The target was a regulatory LuxR family protein from Pantoea.

Target sequence: MELKSTQGKKVYLTEQELSLSWLFMTGMTVNQIAYQMASPVHVIYYLKQKIMQKVGVRNNSEFILWLIHLRK

Starting antibody Fv: VH: EVQLVQSGAEVKKPGSSVKVSCKASGGSFSDAIFSWVRQAPGQGLEWMGVIMVMSGRTDYAQKFQGRVTITADESTSTAYMELSSLRSEDTAVYYCARERFIIGSSTLAYWGQGTLVTVSS VL: NFMLTQPHSVSESPGKTVTISCTRSSGSIRRAYVQWYQQRPGSAPTTVIYRNSNRASGVPDRFSGSIDSSSNSASLTISGLKTEDEADYYCQSYDYNSSAQVFGGGTKLTVL

Every structure and binding outcome described here came from prediction, and none from measurement.

The first swap, H:V50P, was predicted to be neutral (H: and L: mark the binder's heavy and light chains, each numbered sequentially). H:Val50 in CDR-H2 rested against His42 of the target, and proline made the same contact. Both side chains are small and nonpolar, which probably let one stand in for the other. The starting sequence remained the working design.

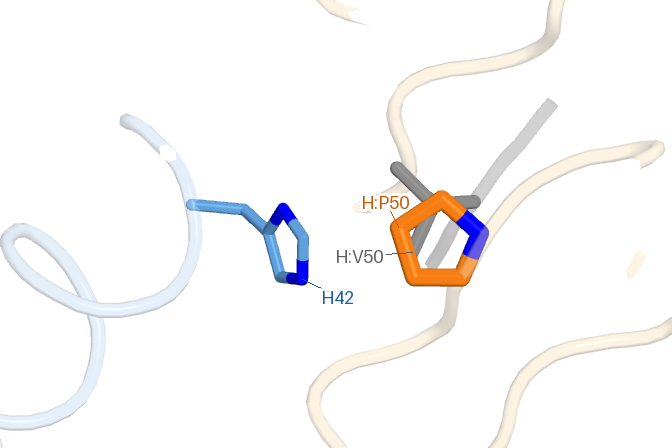
H:V50P is shown beside target His42, with the old side chain in gray, the new one in orange and the target residue in blue. Dashes in these pictures mark polar contacts in a single prediction; the discussion ignores those that don't recur across predictions.

With H:V50K at the same position, predicted affinity decreased. The lysine variant could not be placed reliably, so what replaced the valine's contact with target His42 was unknown. A long, charged side chain plausibly fitted poorly in a space that had accepted two compact, nonpolar ones. Valine was retained.

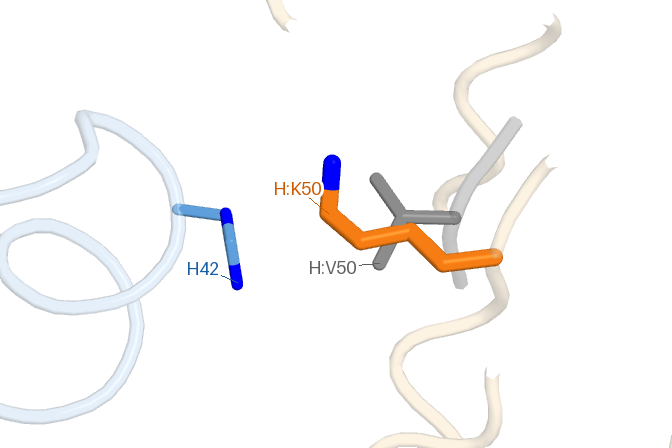
H:V50K is shown with target His42.

The H:I33K variant was predicted to bind far more weakly than the working design and was set aside. H:Ile33 in CDR-H1 had lain against two target rings, His42 and Tyr46. No dependable geometry emerged for lysine, but the loss suggested that this patch needed hydrocarbon cover and could not offset the cost of removing water from a charged amine.

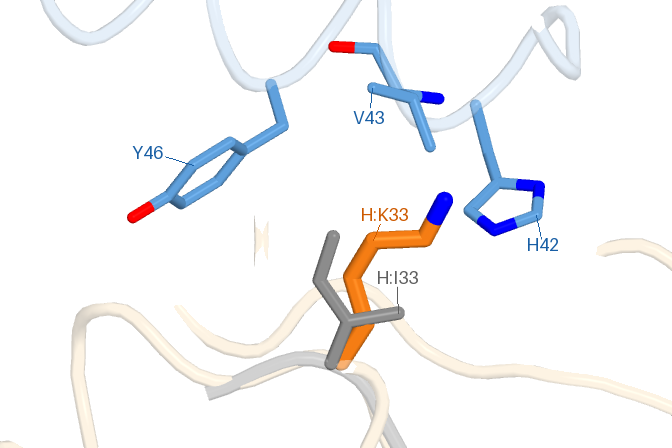
H:I33K is overlaid on the earlier design's pose, with target His42, Val43 and Tyr46.

In the light chain, L:Y94V was computed to be unfavorable. L:Tyr94 in CDR-L3 had done two jobs, packing against target Pro40 and Val41 and forming a hydrogen bond to the Val41 backbone. The variant's binding mode was uncertain, although valine lacks both the reach of the ring and the hydroxyl, and either could have mattered. Tyrosine stayed.

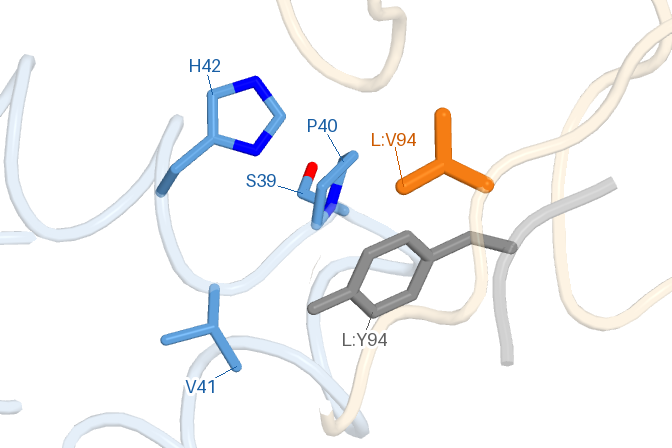
L:Y94V is shown with target Ser39, Pro40, Val41 and His42.

Predicted affinity was essentially unchanged by H:M54L. The methionine in CDR-H2 had touched Tyr46, Gln49 and Lys50 along a target helix. Leucine kept the latter two and exchanged Tyr46 for Gln53, so a nonpolar side chain of similar size apparently found equivalent packing a little farther along. The swap was not carried forward.

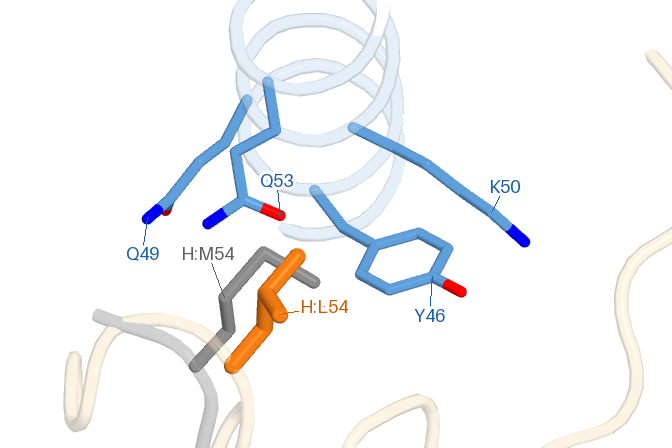
H:M54L is shown with target Tyr46, Gln49, Lys50 and Gln53.

The H:I33L variant was predicted to bind about as tightly as the working design, which kept its isoleucine. Leucine covered the same target residues, His42 and Tyr46. Set beside the lysine result, this suggested that nonpolar character mattered more here than where the side chain branched.

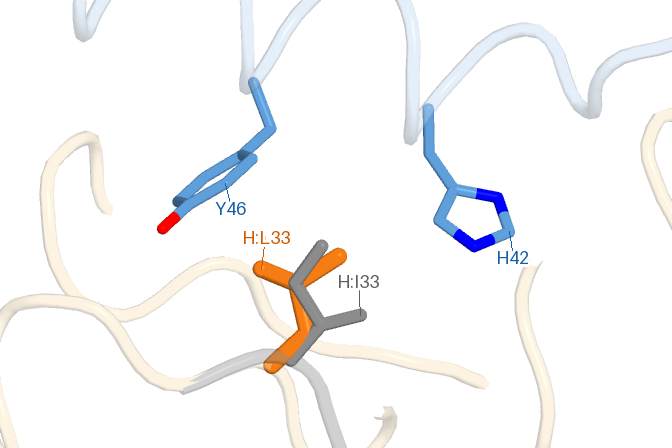
H:I33L is shown with target His42 and Tyr46.

L:Y94L was predicted to destabilize the complex and was not adopted. As with valine, the modelled arrangement was too uncertain for new contacts to be read. Leucine offers more hydrocarbon than valine, yet it has neither a flat ring to lay against target Pro40 nor a hydroxyl to offer the Val41 backbone. Aliphatic bulk seemed an inadequate substitute for tyrosine.

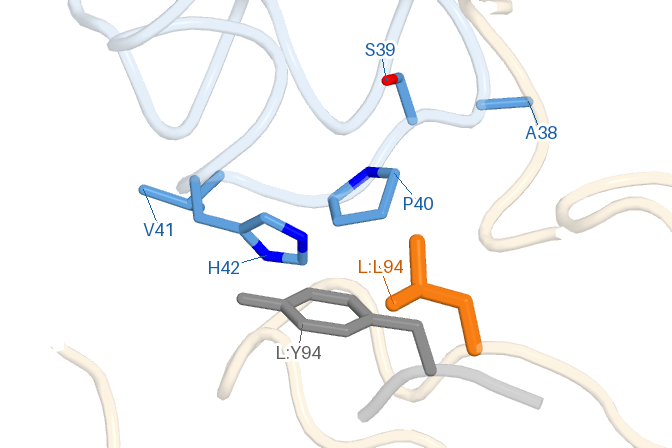
L:Y94L is shown with the target segment from Ala38 to His42.

With H:M52I, predicted affinity increased, and this variant became the working design. Isoleucine at this CDR-H2 position met target His42 and Tyr46, just as methionine had. Elsewhere, L:Arg31 in CDR-L1 gained a hydrogen bond to the backbone of target Tyr35. The unchanged local partners did not explain the gain. A branched side chain with fewer rotatable bonds may have lost less freedom on binding, or a small shift of the whole Fv may have helped.

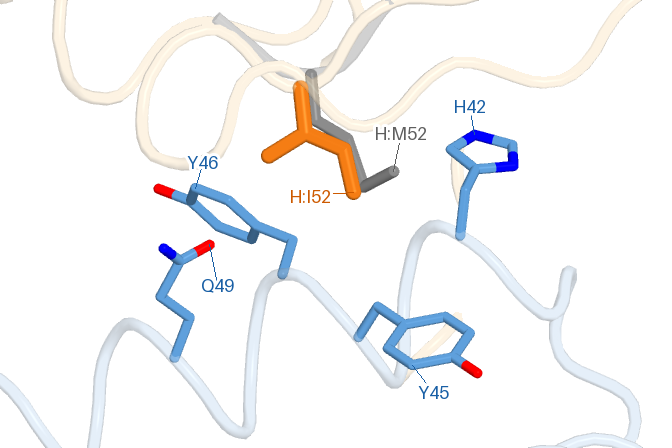
H:M52I is shown with target His42, Tyr45, Tyr46 and Gln49.

On that background, L:Y94D was predicted to be deleterious. Aspartate still touched target Pro40 but gave up both the packing and the hydrogen bond at Val41. The changes spread through the light chain: L:Tyr33 lost its contact with target Ala38, and L:Tyr96 lost its hydrogen bonds to the backbone of target Ala34 and Ser39. New packing and hydrogen bonds between L:Ser99 and target His42 apparently did not compensate. L:Tyr94 was kept, and its three replacements together suggested that it helped seat the light chain on the target loop.

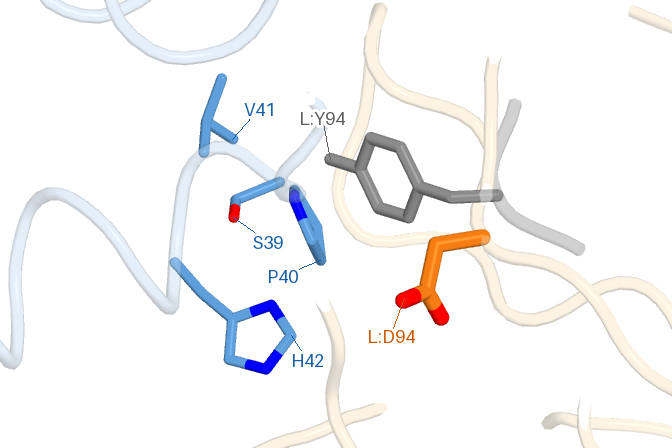
L:Y94D is shown with target Ser39, Pro40, Val41 and His42.

H:M54I was computed to make little difference. Isoleucine touched target Gln49 and Gln53, dropping the methionine's contacts with Tyr46 and Lys50. Gln49 was the only partner shared by methionine, leucine and isoleucine, which suggested that the surrounding contacts were interchangeable. The working design kept methionine.

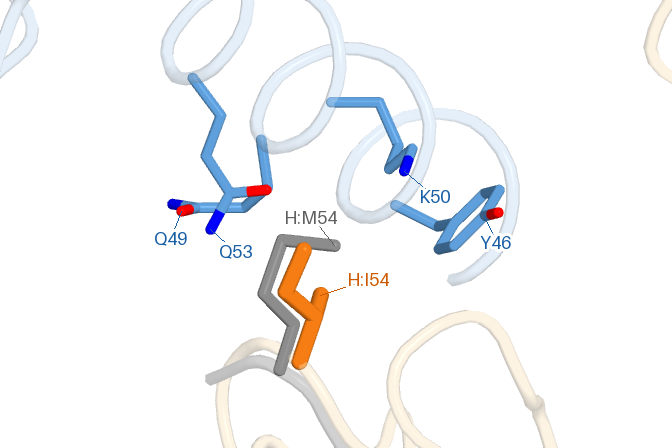
H:M54I is shown with target Tyr46, Gln49, Lys50 and Gln53.

The H:F101V variant was predicted to bind more tightly, and the swap joined H:M52I in the working design. H:Phe101 in CDR-H3 had lain against target Val43 and Tyr46, whereas valine met Tyr46 and Leu47. The smaller side chain may have settled more closely into this nonpolar face of the helix than the rigid ring could. An aromatic partner on the target thus did not necessarily call for an aromatic residue on the binder.

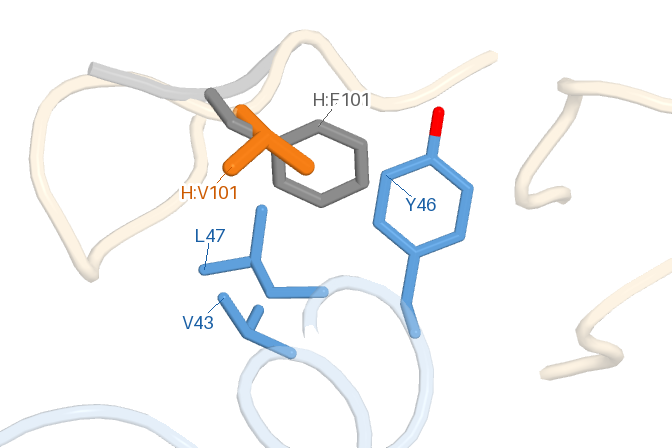
H:F101V is shown with target Val43, Tyr46 and Leu47.

Predicted affinity decreased with H:M54P, which was left behind. Proline held on to target Tyr46 but no longer reached Gln49 or Lys50, and unlike leucine and isoleucine it gained nothing at Gln53. The position therefore appeared to need enough length to reach the region around Gln49. Proline's constraint on the CDR-H2 backbone could also have contributed.

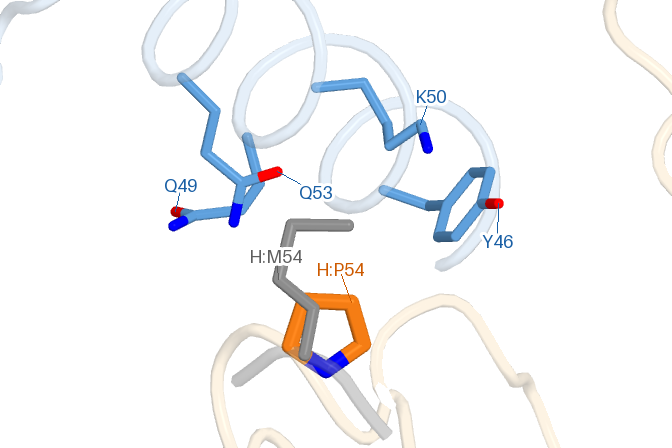
H:M54P is shown with target Tyr46, Gln49, Lys50 and Gln53.

H:I103L was computed to be favorable and entered the working design. Before the swap, H:Ile103 in CDR-H3 had packed against target Gln16, which leucine only grazed. Nearby, however, H:Val101 added target Val43 to its partners. The benefit may therefore have been indirect, with the change in branching allowing the loop to fit better against the nonpolar face of the helix.

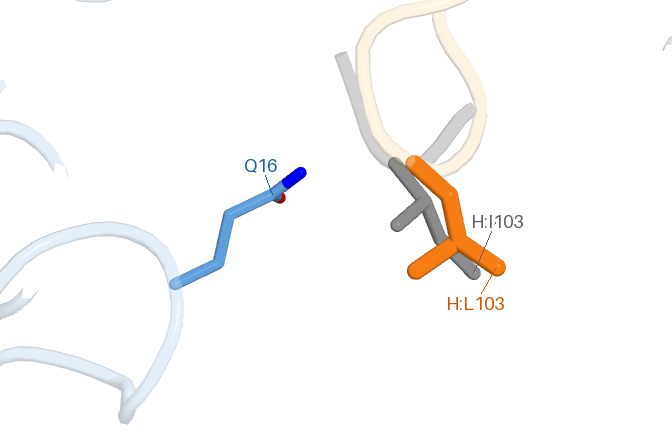
H:I103L is shown with target Gln16.

The swap H:S55T was predicted to be neutral. In the working design, H:Ser55 of CDR-H2 formed a hydrogen bond with target Gln49, while threonine, with its extra methyl group, packed against that residue instead. A polar contact seemed to have been traded for a packing contact of similar worth, and serine remained.

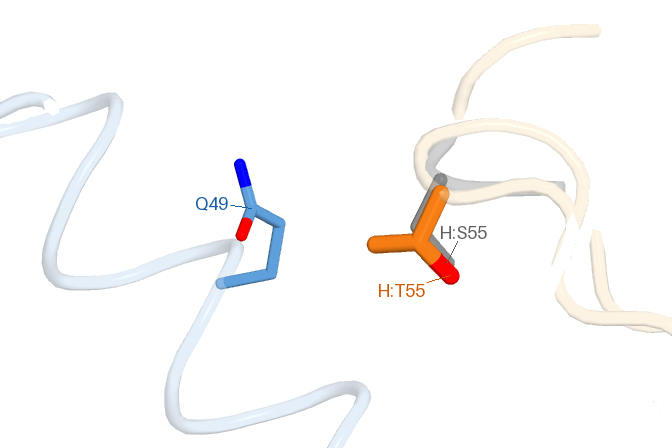
H:S55T is shown with target Gln49.

L:Y96T left predicted affinity about where it was. L:Tyr96 in CDR-L3 had contacted target Ala34, Tyr35, Ala38, Ser39 and Val41, with hydrogen bonds to the backbone of Ala34 and Ser39. Threonine lost both bonds and the Val41 contact but preserved the other packing. Its neighbors also rearranged. L:Tyr94 left target Val41 to touch Ser39 and bond to the Ala38 backbone, while L:Ser98 formed a hydrogen bond with Val41, backbone to backbone. These gains plausibly balanced the losses, and the swap was not taken up.

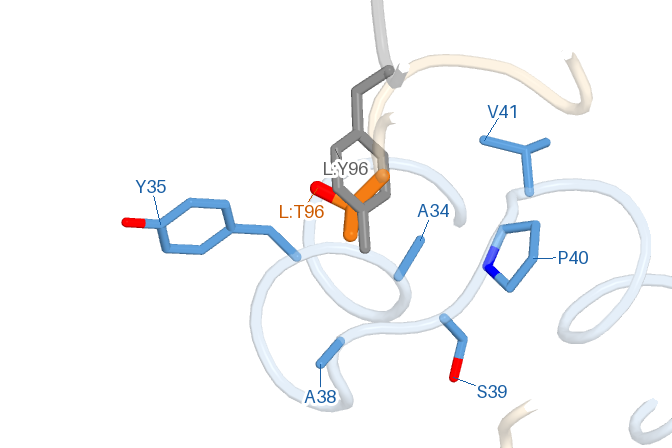
L:Y96T is shown with target Ala34, Tyr35, Ala38, Ser39, Pro40 and Val41.

The best design overall was H:M52I + H:F101V + H:I103L. It was predicted to bind far more tightly than the starting Fv, and its interface was modelled with moderate confidence.

Final sequence: VH: EVQLVQSGAEVKKPGSSVKVSCKASGGSFSDAIFSWVRQAPGQGLEWMGVIIVMSGRTDYAQKFQGRVTITADESTSTAYMELSSLRSEDTAVYYCARERVILGSSTLAYWGQGTLVTVSS VL: NFMLTQPHSVSESPGKTVTISCTRSSGSIRRAYVQWYQQRPGSAPTTVIYRNSNRASGVPDRFSGSIDSSSNSASLTISGLKTEDEADYYCQSYDYNSSAQVFGGGTKLTVL

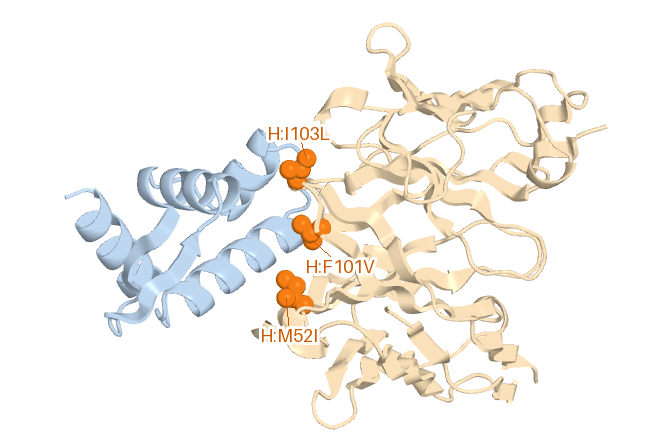
The whole final complex is shown with the target in pale blue, the binder in pale orange and the side chains of H:M52I + H:F101V + H:I103L as orange spheres.

Taken together, the predictions favored aliphatic cover for the target helix bearing His42 and Tyr46. H:Ile33 and H:Ile52 touched both rings, H:Val50 and a hydrogen bond from H:Glu99 engaged His42, and H:Val101 spanned Val43, Tyr46 and Leu47. Leucine served equally well at H:33, as did proline at H:50. Isoleucine was preferred to methionine at H:52, valine to phenylalanine at H:101, and leucine to isoleucine at H:103, despite little direct contact there. Near target Gln49 the requirements were looser, with methionine, leucine or isoleucine accepted at H:54 and serine or threonine at H:55.

Along the target segment from Ala34 to Val41, the predictions favored packing combined with hydrogen bonds to the backbone. Tyrosine was preferred at L:94, whereas L:96 accepted either tyrosine or threonine. H:Asp31, H:Arg57, H:Glu99, H:Gly104, L:Arg31 and L:Tyr33 also contacted the target but were never varied, so their preferences remained open. The choices to avoid, by these predictions, were lysine at H:50 and especially at H:33, proline at H:54, and valine, leucine or aspartate in place of L:Tyr94.